The binder covered a surface made of one helix and a neighboring run of loops on a pentapeptide repeat-containing protein from a Euryarchaeota archaeon. Tyrosines, tryptophans and leucines lay there among polar and charged residues.

Target sequence: MNETVAGLYIMLGENATLVQQLQSELVIQENLAIHWRDAAENNSANGWSNYLAGTDLSGADLTGALLVGASLYGTVLTHAYLGGVNLSDTDMRYADLRDAYLGYADLTGADTYQIRLDRVTWDNTICPDGTNSNDNGNTCVNNL

The starting binder, a 90-residue helical miniprotein: MKLSEKVLERIKEHQKEMAERVVKGKKYFPDIEDETLFFAFSNAKGLLLAGAANDEIDEETYKNIKKEIKKYLPSIDDKDLEKVLEIIRE

Co-folded model of the target and the binder:
């Protein structure tokens, strides 16, 4: 990475505006690489994967994933497969789960402010309040 | 159980795209830490997606985004907020 940066500086060294743009990008890439490494070492299970805010995961297969305490703030999970997923204590404010499958998922303690749940498939889902969707008329929408 | 390779690659692609937005944002907010911009932009993107049913930013969505951004960038003014919105809508 540093060798590539140096090569670019030499090639563009007379254009200060372009050099500043490349410097900024490379510094940010280096800082993020350091943050990725530190997160992986400090929380090997969920370091970088704990922050999924604003991510488009529509249609993604997250079956059985361990996302305890993750940020899913405004995350798009439309049509996602979340069977058996552990979403306990997640930040799901503004998340979009329309048409998602949540059978056997655990939503205990999730923050669901403004969550979208139209046409979710519920089956033995643990609702944010800790109750079972099957005991709530096959839904969690009134047990958030 | 770990995330599948396909899902991990999709998350990594998102993180890379957001890092590029942070690069652009550092031109306007050079004193703000990279990670702080990353969190601020990610949450603002999430709010934009939640409110973007009709492609325009309605007043409620704008207010929510402003409130969320000010949590990370307390001295931001409305001109700066418009720049943030330009960056995250790309």
């Amino acid at each position: 990475m540093n060798e590539t940066v140096a090569g670019l500086y030499i090639m563009l060294g007379e254009n200060a505006t372009l050099v500043q743009q490349l410097q900024s990008e490379l510094v940010i890439q280096e800082n993020l690489a350091i943050h990725w490494r530190d997160a992986a070492e400090n929380n090997s299970a969920n370091g970088w994967s704990n922050y999924l805010a604003g991510t488009d995961l529509s249609g993604a297969d997250l079956t059985g994933a361990l996302l305890v305490g993750a940020s899913l703030y405004g995350t798009v999970l439309t049509h996602a497969y979340l069977g058996g997923v552990n979403l306990s204590d997640t930040d799901m404010r503004y998340a979009d789960l329309r048409d998602a499958y949540l059978g056997y998922a655990d939503l205990t303690g999730a923050d669901t402010y403004q969550i979208r749940l139209d046409r979710v498939t519920w089956d033995n889902t643990i609702c944010p309040d800790g109750t079972n969707s099957n005991d709530n008329g096959n839904t969690c929408v009134n047990n958030l | 159980m770990k995330l599948s390779e396909k899902v991990l690659e999709r998350i990594k692609e998102h993180q890379k795209e957001m890092a590029e937005r942070v690069v652009k944002g550092k031109k306007y907010f050079p004193d703000i830490e990279d990670e702080t911009l990353f969190f601020a932009f990610s949450n603002a993107k999430g709010l934009l997606l939640a409110g973007a049913a009709n492609d325009e930013i309605d007043e409620e969505t704008y207010k929510n985004i402003k409130k969320e951004i000010k949590k990370y960038l307390p001295s931001i003014d409305d001109k700066d907020l418009e720049k943030v919105l330009e960056i995250i809508r790309e």

All structures and binding effects here were computed, not measured, and may be mistaken. Each mutant was built on and compared with the baseline, the best design up to that point.

## Mutant 1: F38I and L47M

In the binder's second helix, F38 rested against target L32 and Y51, and L47 against Y73 and Y94. When F38I and L47M were introduced, predicted binding was greatly weakened, and the baseline was kept.

No reliable complex emerged. Losing an aromatic ring and substituting a more flexible chain could each have loosened the packing on the target's tyrosines.

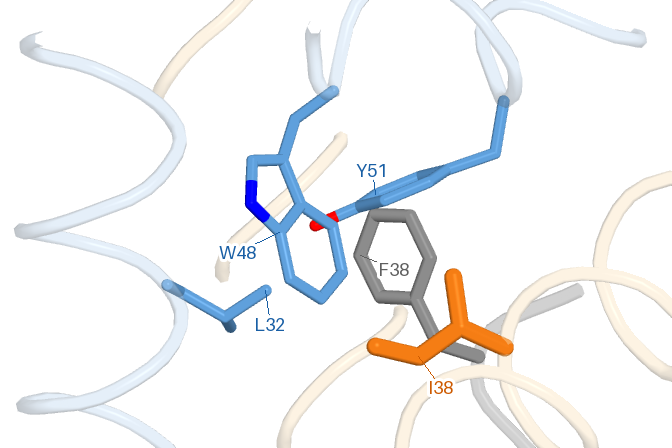
F38I near target L32, W48 and Y51, with the old side chain gray, the new one orange and target residues blue. Here and below, any dashes link polar atoms that lie close in one sampled model; only those that persist from model to model count as bonds in the text.

## Mutant 2: R10W and L49V

Binder R10, in the first helix, formed a salt bridge with target D56, hydrogen-bonded to D56 and S58, and lay against L57. Binder L49 touched target V76. With R10W and L49V installed, the design was predicted to be a far inferior binder and was dropped.

Its placement on the target was uncertain. A bulky indole may have fitted poorly against this loop, though the shorter valine could also have contributed.

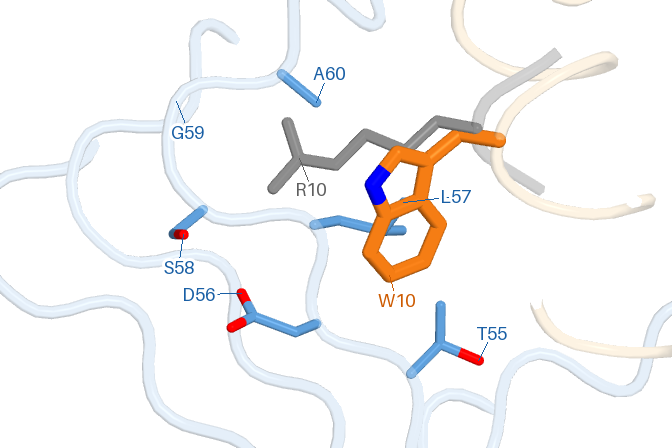
R10W beside the target loop from T55 to A60.

## Mutant 3: R10K and K26R

These mutations exchanged basic residues in the first helix, at R10 by the target's D56 loop and at K26, which leaned on target I28. With both in place, the binder appeared in the model to underperform the baseline, which stayed.

K10 retained only a hydrogen bond to the target's S58 backbone, R26 bonded to target S24, and binder S42 left target A53. Lysine offers fewer hydrogen-bond donors than arginine, but either mutation could have caused the decline.

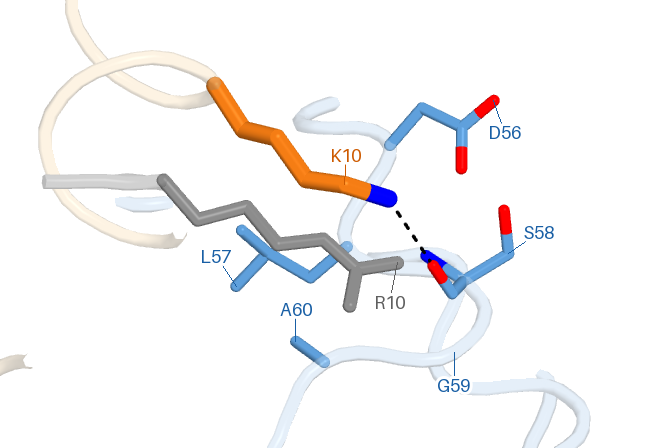
R10K with target D56, L57 and S58.

## Mutant 4: R10E and A50S

R10E reversed the charge facing target D56, while A50S added a hydroxyl where the second helix met target Y94. The predicted binding call was essentially no change, so the baseline stood.

E10 merely grazed target L57 and A60, and S50 still lay against Y94. Unless serine compensated, the salt bridge was dispensable, which made its loss a poor explanation for mutants 2 and 3.

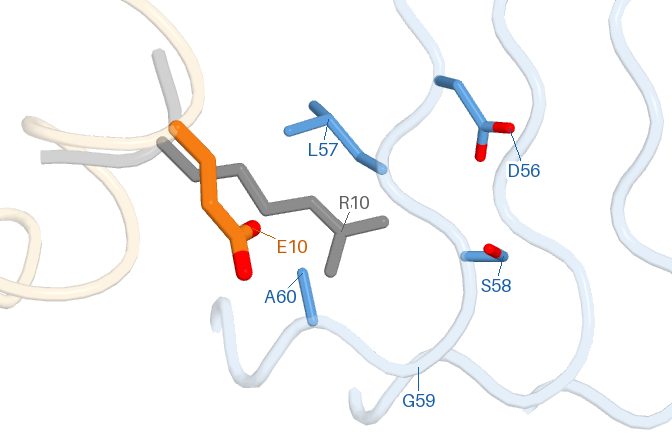
R10E with target D56, L57, S58 and A60.

## Mutant 5: K26M and N43L

Binder K26 contacted target I28, and N43, in the second helix, hydrogen-bonded to target Y51 while resting on Y73. The K26M/N43L variant was set against the baseline, and its computed binding was far inferior. It was discarded.

The model gave no dependable arrangement. Leucine is about the size of asparagine but cannot make its side-chain hydrogen bonds, a plausible cost, although K26M was not tested alone.

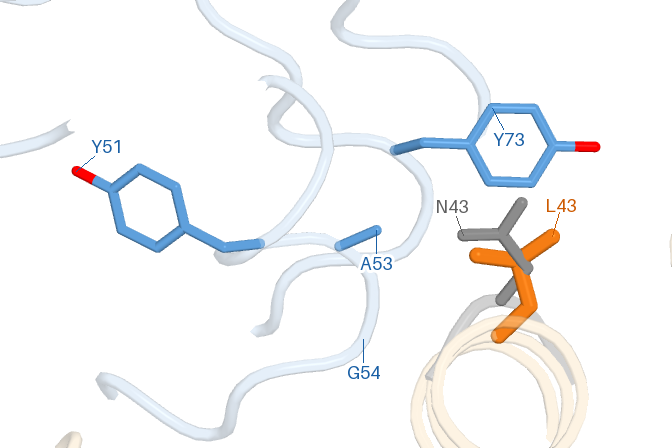
N43L near target Y51, A53 and Y73.

## Mutant 6: L8S and E68R

L8, in the binder's first helix, lay on target W48, and E68, in the third, on Y73. When L8S and E68R were introduced, modelled binding fell sharply, and neither was retained.

No trustworthy complex was available to inspect. Serine would have covered less of the tryptophan, and arginine would have brought positive charge near target R93. Either might have hurt.

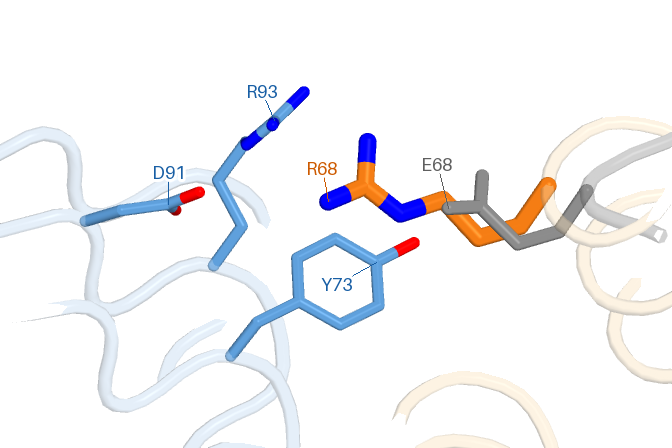
E68R near target Y73, D91 and R93.

## Mutant 7: A19Y and D58N

Binder A19, in the first helix, touched target L32, while D58 sat in a binder loop without lasting target contact. With A19Y and D58N installed, the design was predicted to be a superior binder and became the baseline.

Y19 spread across target I28, N31, L32 and H35 and hydrogen-bonded to H35. Binder K16 and E20 also reached that helix, and Q15 bonded to target W36. N58 remained uninvolved, so broader coverage of the helix seemed the likelier reason, without being proven.

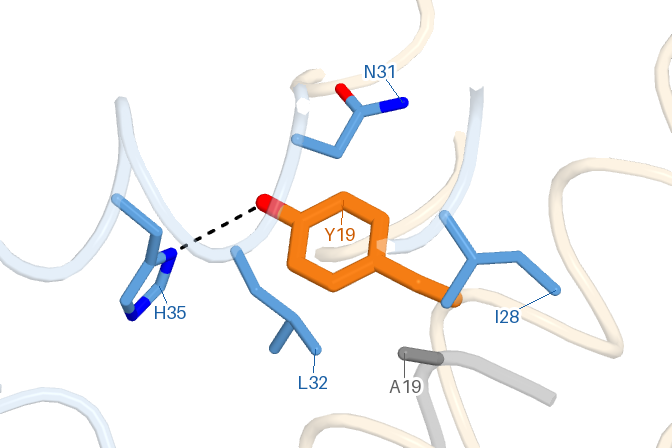
A19Y against target I28, N31, L32 and H35.

## Mutant 8: F39K and A50R

In the second helix, F39 lay against target Y51 and A50 against Y94. With F39K and A50R in place, the binder appeared in the model to outbind the baseline, and both were carried forward.

K39 still contacted Y51, as lysine's long hydrocarbon stem allows. R50 hydrogen-bonded to the target backbone at Y94 and Q114 and lay along R116, which binder N54 released. Arginine's reach to the backbone may have outweighed the nearby like charge, though F39K could have shared the credit.

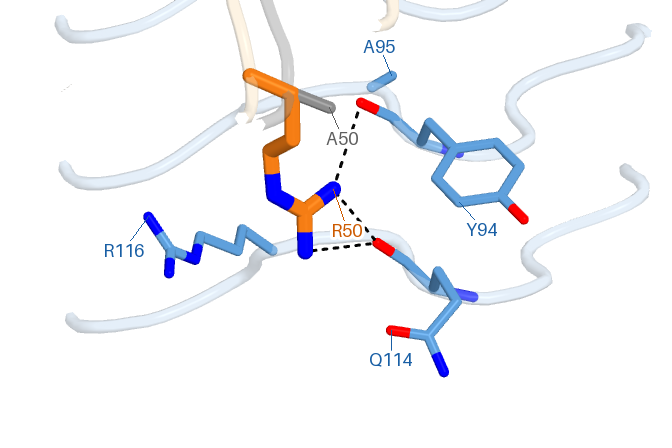
A50R with target Y94, A95, Q114 and R116.

## Mutant 9: N43F and N64Y

Binder N43 bonded to target Y51 beside Y73, whereas N64, in the third helix, only brushed target Y94. The predicted binding call for N43F with N64Y was a large loss, leaving the baseline in place.

The binder had no convincing position. As in mutant 5, a nonpolar side chain had replaced N43, which suggested that its hydrogen bond mattered. Crowding by either new ring was also possible.

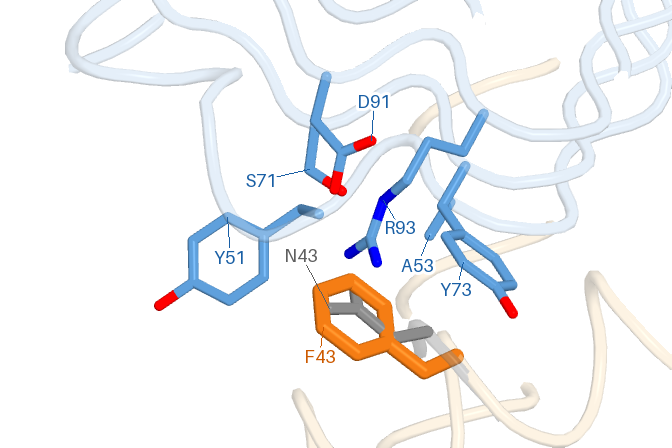
N43F near target Y51, S71 and Y73.

## Mutant 10: K2L and E20D

K2, at the binder's N-terminus, had no persistent target contact, and E20, in the first helix, touched target I28. The K2L/E20D variant was set against the baseline, and its computed binding was about the same. It was not adopted.

L2 reached target A45 and N46, but D20 sat near the like-charged target E25, and binder Q15 and Y19 lost their hydrogen bonds. Gains and losses may have cancelled.

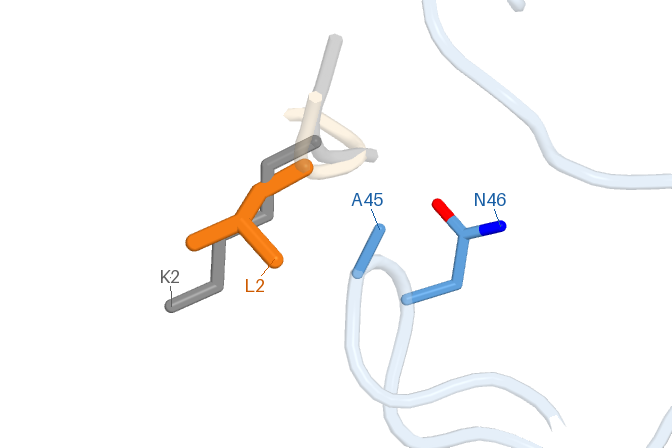
K2L beside target A45 and N46.

## Mutant 11: Q15F and N43Y

Both mutations put rings in place of binder amides: Q15, in the first helix, hydrogen-bonded to target W36, and N43 to Y51. When they were introduced, predicted binding was weakened, and the baseline remained.

F15 settled against target H35 and W48. Y43 lay on target A53 and Y73 and bonded to S71 instead of Y51. Its hydroxyl might explain why this mutant suffered less than those with leucine or phenylalanine there, although the accompanying mutations differed.

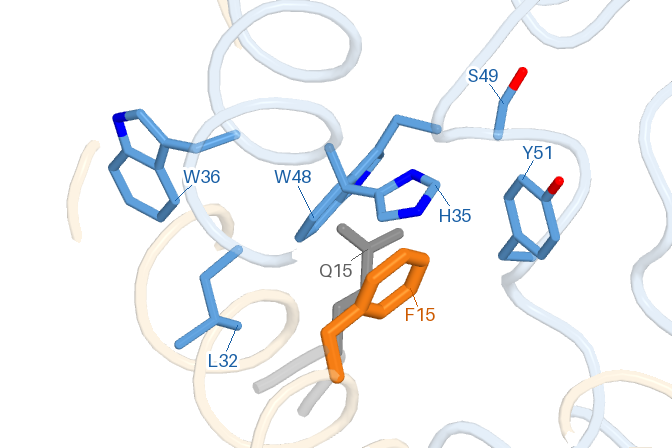
Q15F among target H35, W36, W48 and Y51.

## Mutant 12: I11E and Q15A

Binder I11 nestled against target W48 and L52, one helical turn from Q15 and its bond to W36. With I11E and Q15A installed, the design was predicted to be a much poorer binder and was set aside.

E11 hydrogen-bonded to target H35 and S49, and A15 touched H35. However, binder positions 8 and 11 both left target W48, and R10 lost its bonds to D56. Placing a carboxylate in a hydrophobic patch probably cost more than the new bonds repaid.

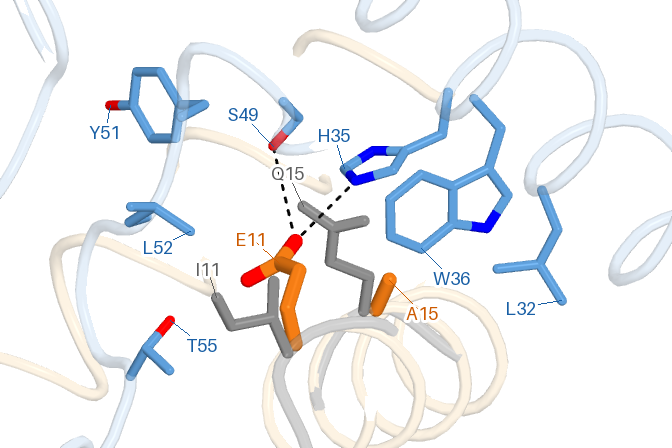
I11E and Q15A with target H35, W36, S49 and L52.

## Mutant 13: I11V and L47I

These conservative mutations altered binder I11, on target W48 and L52, and L47, on Y73 and Y94. With both in place, the binder appeared in the model to fall short of the baseline, which was retained.

Both positions kept their partners, V11 added target W36, and binder M1 left target G64. The contacts offered no clear explanation; exact side-chain shape may have mattered.

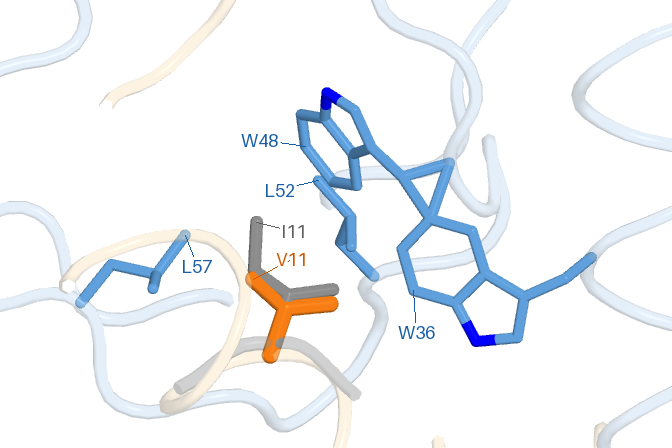
I11V with target W36, W48, L52 and L57.

## Mutant 14: K39M and L49I

In the second helix, K39 rested on target Y51 and L49 on V76. The predicted binding call for K39M with L49I was no appreciable change, and the baseline continued.

M39 kept the Y51 contact, suggesting that this position needed no charge. I49 only skimmed target G54 and V76, so close packing there seemed to contribute little.

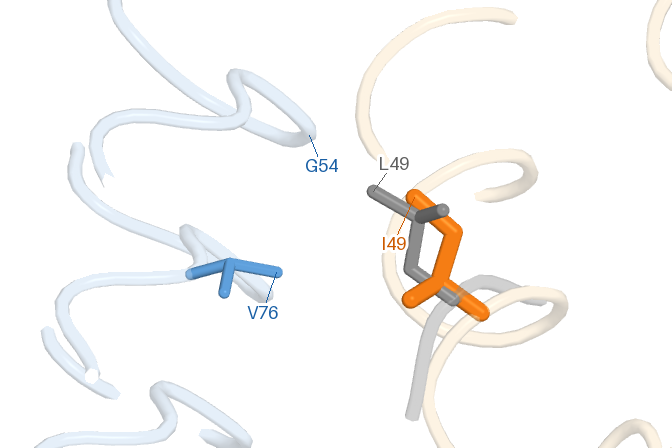
L49I near target G54 and V76.

## Mutant 15: Y19S and S42A

Binder Y19 covered target N31, L32 and H35, and S42, in the second helix, touched A53. The Y19S/S42A variant was set against the baseline, and its computed binding was indistinguishable. Neither mutation was kept.

S19 contacted only L32, while A42 met both target Y51 and A53, and binder V7, H14 and V22 gained contacts. These may have compensated, or the tyrosine may have mattered less than mutant 7 implied.

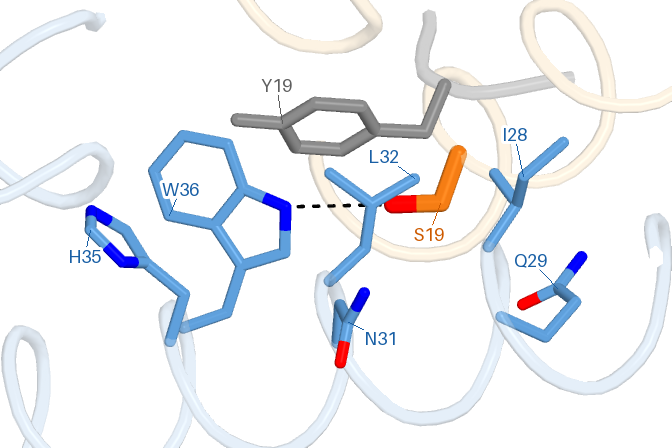
Y19S beside target N31, L32 and H35.

## Mutant 16: K45V and Y72F

K45, in the binder's second helix, made only glancing contact with target G54, as did Y72, in the third, with Y51. When K45V and Y72F were introduced, predicted binding was improved, and this became the baseline.

V45 packed against G54, while F72 remained marginal. Binder L49 also reached G54, R50 gained packing on target Y94, and V7 met A60. A compact nonpolar side chain may have let the helix seat closer over the glycine, though Y72F could have helped.

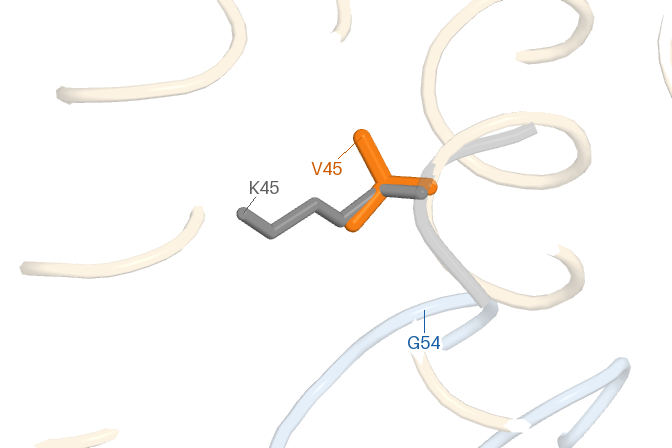
K45V beside target G54.

## Mutant 17: R50F and E68Y

Binder R50 hydrogen-bonded to the target backbone at Y94, A95 and Q114, and E68 to target Y73. With R50F and E68Y installed, the design was predicted to be an inferior binder and was not taken forward.

F50 lay against target Y94, Q114 and R116 without hydrogen bonding, and Y68 scarcely reached Y73. The lost polar interactions were the likely cost, but the two positions' shares could not be separated.

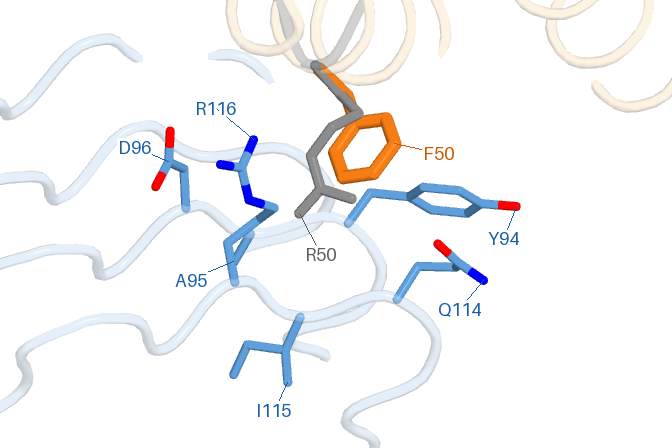
R50F with target Y94, A95, Q114 and R116.

## What the predictions favored

The best design was mutant 16, carrying A19Y, F39K, K45V, A50R, D58N and Y72F. It had a confidently modelled interface and was predicted to bind far better than the start.

Final sequence: MKLSEKVLERIKEHQKEMYERVVKGKKYFPDIEDETLFKAFSNAVGLLLRGAANDEINEETYKNIKKEIKKFLPSIDDKDLEKVLEIIRE

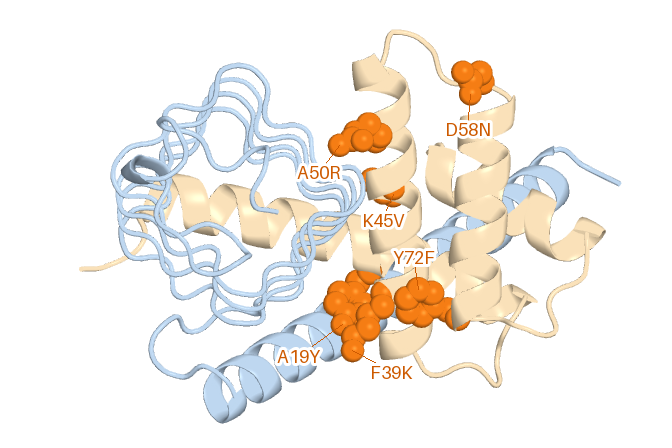
The final complex, with the target pale blue, the binder pale orange and side chains that differ from the start shown as orange spheres.

Because mutations came in pairs, each preference remained an inference. The predictions favored hydrophobic cover for the target's aromatic residues, with binder L8 and I11 on W48, F38 on Y51, and L47 on Y73 and Y94. They favored polar groups alongside, with N43 bonding to target Y51, E68 to Y73, and R50 reaching the backbone at Y94, A95 and Q114. A small nonpolar residue at binder position 45 suited target G54. Tyrosine at position 19 suited the target's helix but appeared replaceable.

The models tolerated either lysine or methionine at binder position 39, and even the loss of R10's salt bridge in one pairing. The changes to avoid, on these predictions, were a nonpolar or aromatic replacement for N43, charged or small polar residues facing target W48, tryptophan at position 10, and substitutions at F38, L47 or E68, even seemingly conservative ones.